The surface that this nanobody covers on SirA, the sporulation inhibitor of replication protein from Virgibacillus, is mostly a stretch of β-strands and the loops between them. It offers a mix of aromatic, aliphatic, polar and charged side chains. The structures and binding effects described here came from a structure prediction model, so they are plausible estimates rather than measurements.

The target sequence was: MDAYSIYWIKEEVAAHYFHKSNLLYHFFKDYRNDLSNDILKKQFNYITRSFPESRLISHIKNYYNNAFMLQFNGSQLIIHQKKTYISLHMDEKQLKFRCNSLQDAEEILFPMLRSFHSNLFITGRNVNNFGWISPIITSNHGNQSEQVLYSFL

The starting nanobody was: QLQLVESGGGLVQAGGSMRLSCAASGTFIPIVMGWHRQAPGKQRELVARIVGDNTYYDDSVKGRFTISRDNTKNTVYLQMNSLKVEDTAVYYCAALARRSGGDWDDLRDYWGQGTQVTVSS

This is the structural model for those sequences.
């Protein structure tokens, strides 16, 4: 299974770095590889929001209908639909998940996350994929232009 | 390291019954356990899965097969009734598991070596 991290990016940071997703990915890789670095830790805390676990759990329970099964075990959740499943772990500053394919995550997990909030950024942990799960909406010259970007490398 | 050991395969007449067993090492915490099968010339397919008390069955085996788990032995079973010739396959045990005391980053997929089930007409 492939493993991923999801970070909740602060709105002003997401708006600034929307077209610079490779820089965000590189930053999160550097952060993970050097947890003793106080500069990276301060930057990480500056650019990320904390997941409100109880609110997220309530959202999950309300989102999925009887075509899905939810199995909670502490901070871990298994989301099932027929023959597929996603393993999810909830931390304060990230969500971690495992899937057989990102197509399974797009069918089972990402629609729920999109309805939870925008500015969610995915990074591969054992694969070289990254991108924005939610579309980012920007205003342009008095008209709101919607810009949707998904990148799974 | 975790090992999954299947047993109970063999030859059975159509309409018969067979029980497969899969034991996991006692130092592991399996989160998801299940059975897959691969018929000659076909891709491996999920047969049944168990997570806690929740079960899933492929439509081709619903009502005939029952998956169950003994948490005290880290063992999963597949009871196969009303067997058909098309159930002939190599059956694989699978688990998503971690070592006791490990965390989410220690989760891994494990597969058994498989056991042959042959249903004769």
């Amino acid at each position: 299974m492939d493993a991923y991290s999801i970070y909740w990016i602060k709105e002003e940071v997401a708006a600034h770095y929307f077209h610079k997703s490779n820089l965000l990915y590189h930053f999160f890789k550097d952060y993970r590889n050097d947890l003793s670095n106080d500069i990276l830790k301060k930057q990480f805390n500056y650019i990320t929001r904390s997941f409100p676990e109880s609110r997220l759990i309530s959202h999950i329970k309300n989102y999925y209908n009887n075509a899905f099964m939810l199995q909670f075990n502490g901070s871990q959740l298994i989301i099932h639909q027929k023959k597929t499943y996603i393993s999810l772990h909830m931390d304060e500053k990230q969500l971690k998940f495992r899937c057989n394919s990102l197509q399974d995550a797009e069918e089972i997990l990402f629609p729920m996350l999109r309805s939870f909030h925008s500015n969610l950024f995915i990074t591969g942990r054992n694969v070289n994929n990254f991108g924005w799960i939610s579309p980012i909406i920007t205003s342009n010259h008095g008209n709101q232009s919607e810009q949707v970007l998904y990148s799974f490398l | 390291q975790l090992q999954l050991v299947e047993s109970g395969g063999g030859l059975v007449q159509a309409g018969g019954s067979m029980r497969l067993s899969c034991a996991a090492s006692g130092t592991f915490i399996p989160i998801v356990m299940g059975w897959h099968r691969q018929a000659p010339g076909k891709q491996r397919e999920l047969v049944a899965r168990i997570v806690g008390d929740n079960t899933y069955y492929d439509d081709s085996v619903k009502g005939r097969f029952t998956i169950s788990r003994d948490n005290t032995k880290n063992t999963v079973y597949l009871q196969m009734n009303s067997l058909k010739v098309e159930d002939t396959a190599v059956y694989y045990c699978a688990a998503l598991a971690r070592r006791s005391g490990g965390d989410w980053d220690d989760l891994r997929d494990y597969w058994g070596q498989g056991t042959q089930v042959t249903v004769s007409s």

In the starting model, the binder's CDR1 and CDR2 lay over target Ile78, His80 and Tyr85, while CDR3 reached across to target His89, Lys96 and Arg98. Each candidate was made from the best design so far, the parent, and compared with it.

The first candidate, Leu96→Thr/Asp105→Asn/Leu107→Val in CDR3, was disfavored by the calculation. In the parent, binder Leu96 only grazed the target, Leu107 rested on target Arg98, and binder Asp105 formed salt bridges with target Lys96 and Arg125. Losing that negative charge may have hurt, but the candidate could not be placed reliably, and no single substitution could be blamed.

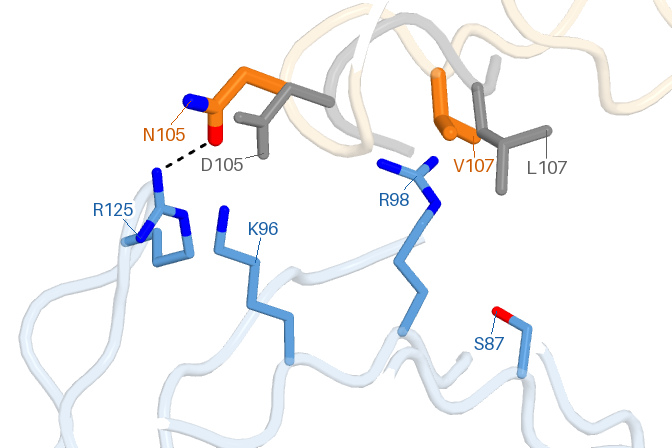
Asp105→Asn and Leu107→Val are shown with old side chains in gray, new ones in orange, and target Ser87, Lys96, Arg98 and Arg125 in blue. Only one of the repeated predictions is pictured each time, with dashes for its possible hydrogen bonds; some don't hold up in repeat predictions, and the text doesn't count them.

With Val51→Ile/Gly52→Asn/Asp105→Leu, the modelled interaction got weaker. In CDR2, Val51 had lain against target Gln71, Ile78 and His80, with binder Gly52 at the fringe. No dependable pose emerged. Leucine cannot make the salt bridges of binder Asp105, although the CDR2 substitutions could also have contributed.

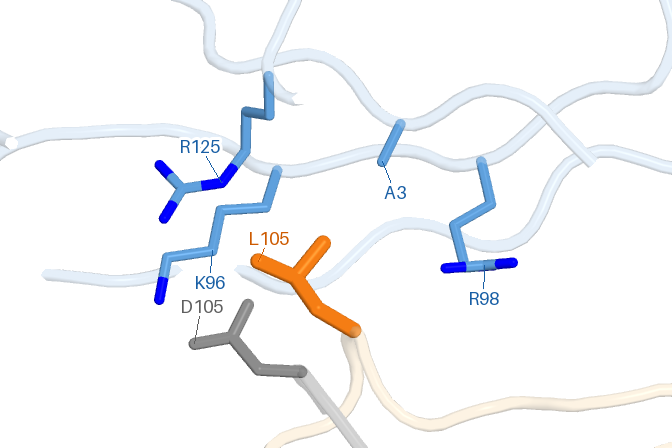
Asp105→Leu is shown beside target Ala3, Lys96, Arg98 and Arg125.

Leu96→Arg, alone in CDR3, was predicted to be harmful. The leucine had lightly brushed target Met1, Tyr85 and Ser87, and arginine left the binding geometry uncertain. A positive charge was probably unwelcome so near target Arg98.

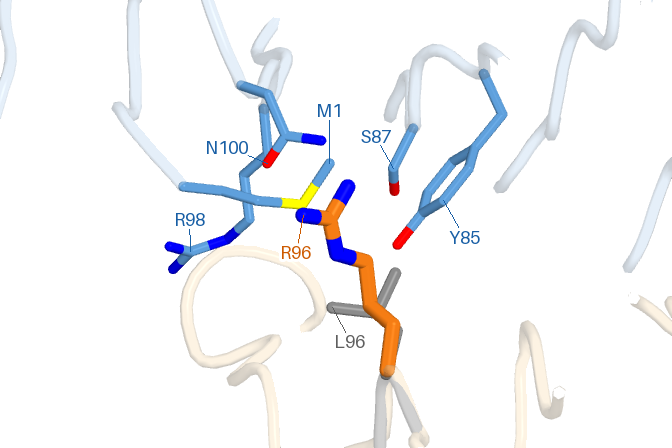
Leu96→Arg is laid onto the parent's pose, near target Met1, Tyr85, Ser87 and Arg98.

Tyr56→Val in CDR2 was predicted to be harmless but no improvement, so the parent stayed. The tyrosine had leaned on target Lys82 and Lys83, whereas valine hardly reached Lys82. That packing apparently contributed little.

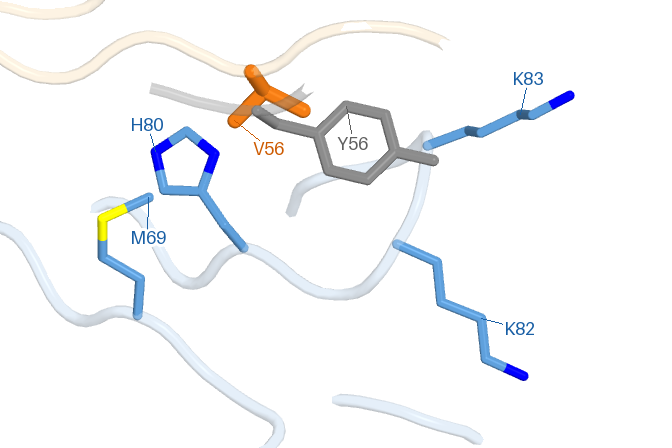
Tyr56→Val appears with target Met69, His80, Lys82 and Lys83.

The combination Tyr56→Lys/Trp104→Leu/Leu107→Glu weakened the modelled interaction and gave no trustworthy pose. It put a positive charge beside two target lysines and replaced the leucine lying on target Arg98. It also removed a CDR3 tryptophan that had spread over target Gln76, His89 and Lys96 through Arg98. Any of these could have been responsible.

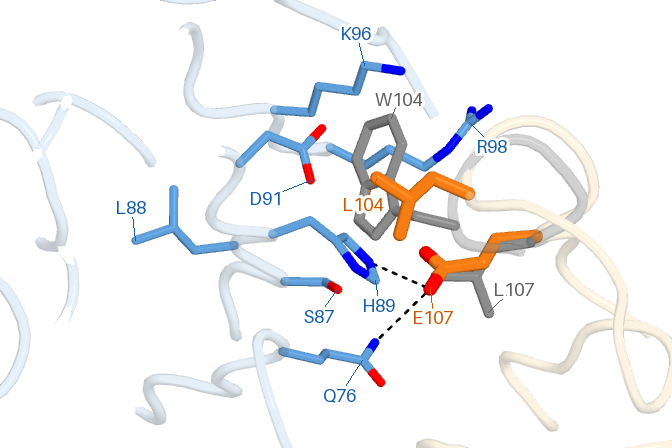
Trp104→Leu and Leu107→Glu are drawn with target Gln76, His89, Lys96 and Arg98.

Val51→Ile by itself was favored by the calculation and was carried forward. The longer CDR2 side chain kept target Ile78 and His80 and also reached Tyr85, while its backbone hydrogen-bonded to target Gln71. Binder Leu96 settled against target Met1 as well. An extra methyl group seemed to fill this patch better, which suggested that the earlier candidate containing Ile51 had suffered from its other substitutions.

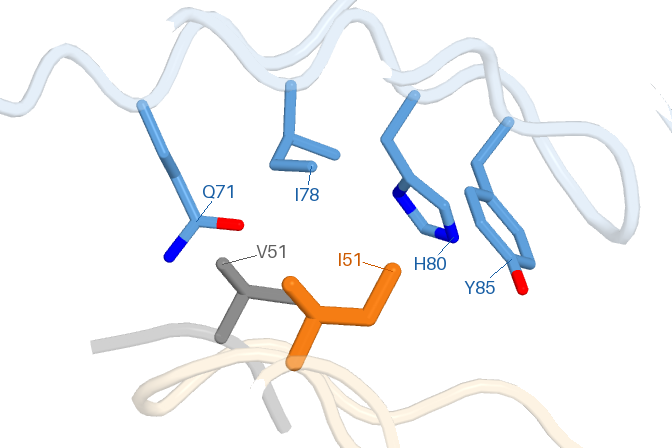
Val51→Ile is shown among target Gln71, Ile78, His80 and Tyr85.

On this new parent, Arg49→Ser/Asp53→Asn/Arg108→Leu was disfavored. In CDR2, Arg49 had hydrogen-bonded to the backbone of target Lys83 and lain against Tyr85, while binder Asp53 scarcely met the target. In CDR3, Arg108 had sat near the like charge of target Arg98. Losing Arg49 may have outweighed any relief of that repulsion, but without a reliable pose this remained a guess.

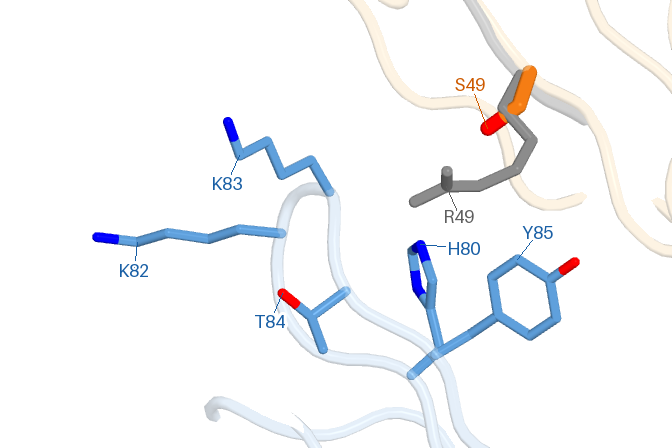
Arg49→Ser is laid onto the parent's pose, beside target His80, Lys82, Lys83 and Tyr85.

Leu96→Phe/Trp104→Phe/Leu107→Tyr made the modelled interaction much stronger and became the parent. Where binder Leu96 had rested only on target Met1, phenylalanine also reached Tyr85, Ser87 and Arg98. Binder Tyr107 kept a backbone hydrogen bond to target Arg98 and laid its side chain on Gln76 and His89. The smaller ring at binder position 104 touched target Ser75 and His89, giving up the tryptophan's other contacts, and binder Asp105 lost its salt bridge to target Arg125. Distributing aromatic rings along CDR3 plausibly covered the strands better, though the credit belonged to the three substitutions together.

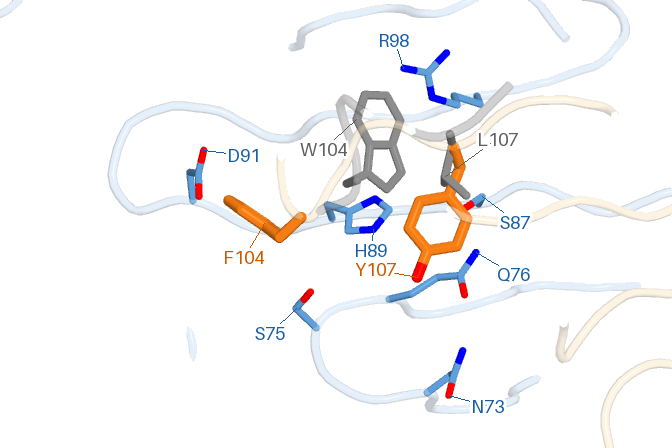
Trp104→Phe and Leu107→Tyr appear with target Ser75, Gln76, Ser87, His89 and Arg98.

Ile31→Leu in CDR1 was predicted to be harmful. The side chain stayed on target Asn73 but traded Gln71 for Ile78, and binder Tyr107 came away from target His89. Since the two residues are equal in size, the position of the branch probably mattered.

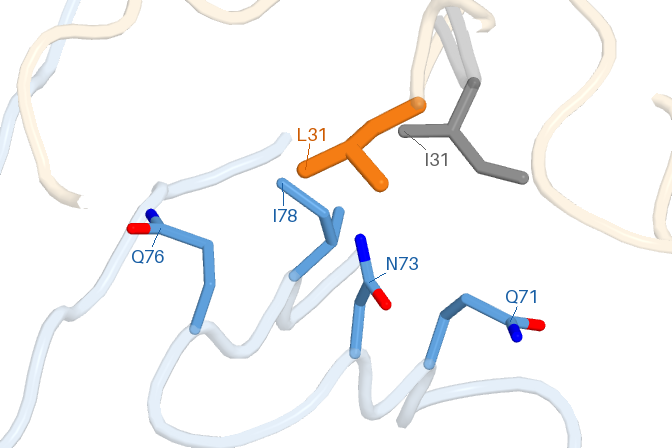
Ile31→Leu is shown with target Gln71, Asn73, Gln76 and Ile78.

Arg98→Tyr, in the binder's CDR3, was strongly disfavored. The arginine had made no lasting target contact, and tyrosine gained a hydrogen bond to target Asn73. Other contacts rearranged, however: binder Ile31, Ile51 and Asp105 lost their packing against target Gln71, Tyr85 and His89, respectively. The new bond may have come at the price of a poorer overall fit.

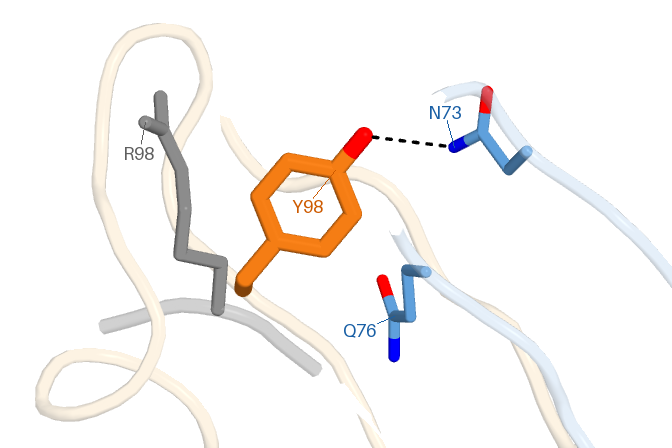
Binder Arg98→Tyr is drawn near target Asn73 and Gln76.

After Pro30→Leu in CDR1, the modelled interaction was far weaker. Neither residue steadily touched the target, yet binder Ile31, Ile51 and Asp105 lost the same contacts as in the previous candidate. Regaining the salt bridge to target Arg125 did not compensate. Proline restricts the backbone, so it may have held CDR1 in a useful shape.

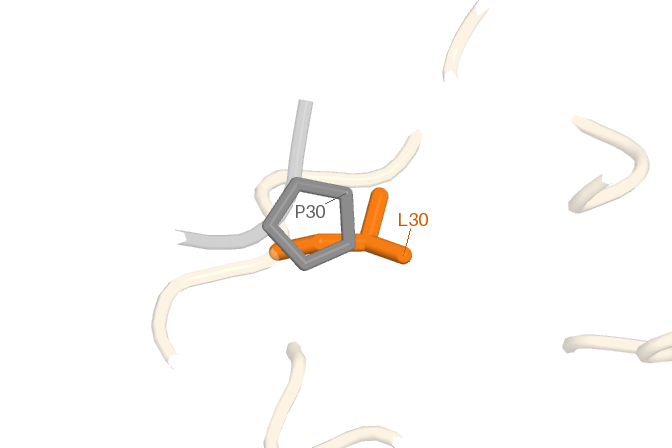
Pro30→Leu is shown with no target residue close enough to draw.

Asn54→Asp in CDR2 was disfavored by the calculation. Asparagine had rested on target His80, and aspartate kept that contact while adding Met69. The contacts did not explain the result, although partly burying a charge can be costly.

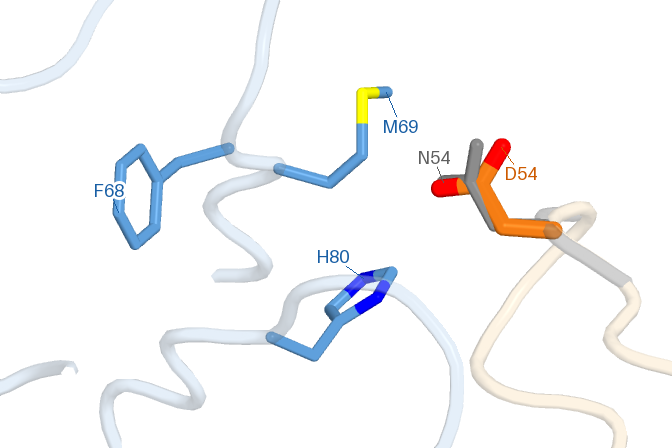
Asn54→Asp appears beside target Phe68, Met69 and His80.

Phe104→Arg in CDR3 was predicted to be helpful and was kept. Phenylalanine had simply lain against target Ser75 and His89. Arginine retained Ser75, hydrogen-bonded through its own backbone to His89, and added a hydrogen bond to the backbone of target Met90 and a salt bridge with Asp91. A long, positive side chain apparently suited this acidic edge of the site.

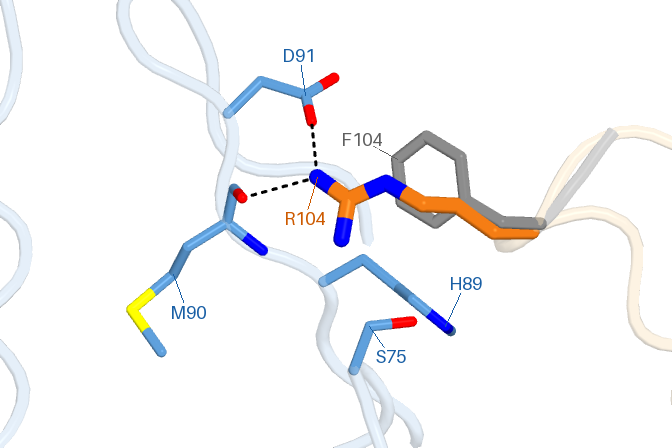
Phe104→Arg is shown with target Ser75, His89, Met90 and Asp91.

Arg49→Ile in CDR2 sharply weakened the modelled interaction. Isoleucine touched target Lys83 and Tyr85 but could not make arginine's hydrogen bond to the Lys83 backbone, and binder Ile51 slipped off target Gln71 and Ile78. New contacts from binder Tyr56 and Asp58 did not make up the difference. Together with the earlier serine candidate, this pointed to arginine's reach and hydrogen bonding as an anchor.

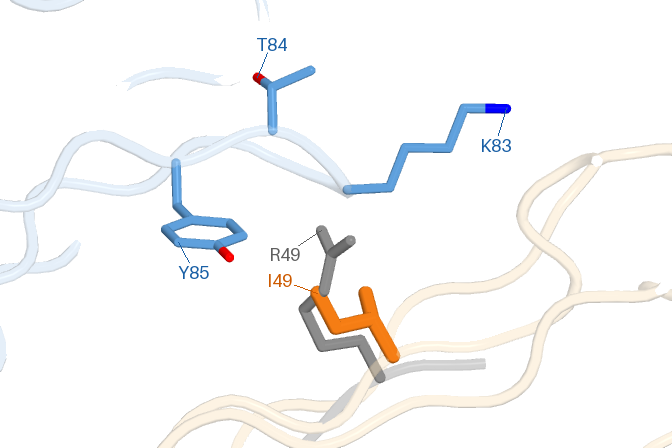
Arg49→Ile is drawn against target Lys83, Thr84 and Tyr85.

Asn54→Val in CDR2 was predicted to be harmful. Valine sat on target His80 just as asparagine had, so the contacts offered no explanation. With aspartate also disfavored, the position may prefer a neutral, polar side chain.

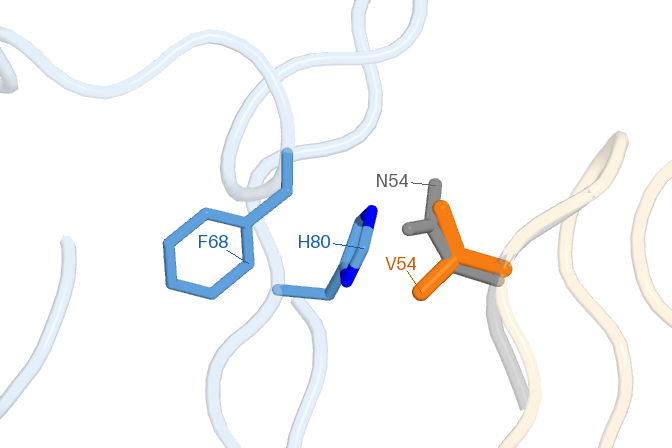
Asn54→Val is shown near target Phe68 and His80.

The best design overall carried Val51→Ile/Leu96→Phe/Trp104→Arg/Leu107→Tyr. The calculation favored it far above the start, and its interface was predicted with confidence.

Its sequence was: QLQLVESGGGLVQAGGSMRLSCAASGTFIPIVMGWHRQAPGKQRELVARIIGDNTYYDDSVKGRFTISRDNTKNTVYLQMNSLKVEDTAVYYCAAFARRSGGDRDDYRDYWGQGTQVTVSS

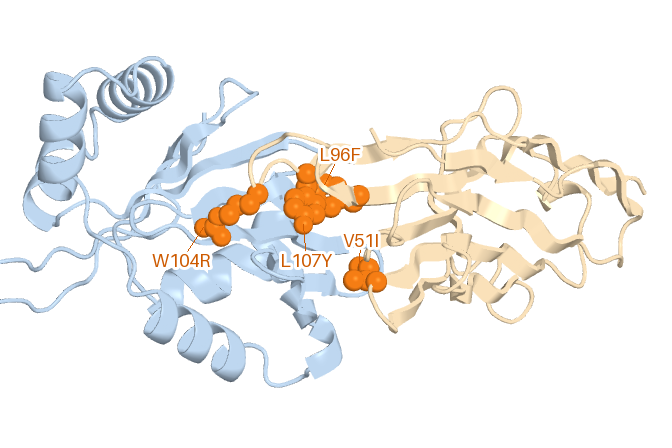
The whole final complex is shown with the target in pale blue, the binder in pale orange, and side chains that differ from the start as orange spheres.

On the CDR2 side, the predictions favored arginine at binder position 49 to reach the backbone of target Lys83, and isoleucine at 51 to fill the patch around target Ile78, His80 and Tyr85. In CDR3 they favored aromatic rings at 96 and 107, introduced only as part of a group, and arginine at 104 facing target Asp91. Binder Asp105 and Asp106 paired with target Lys96 and Arg98 in the final model, so acidic side chains looked worth keeping there, although neither was tested alone.

The predictions argued against putting arginine at binder position 96, leucine at 31, isoleucine at 49, or aspartate or valine at 54. They also warned against judging a residue by its contacts alone. Binder Tyr56 touched the target yet tolerated valine, while replacing binder Pro30 or Arg98, which made no steady contact, caused some of the largest predicted losses.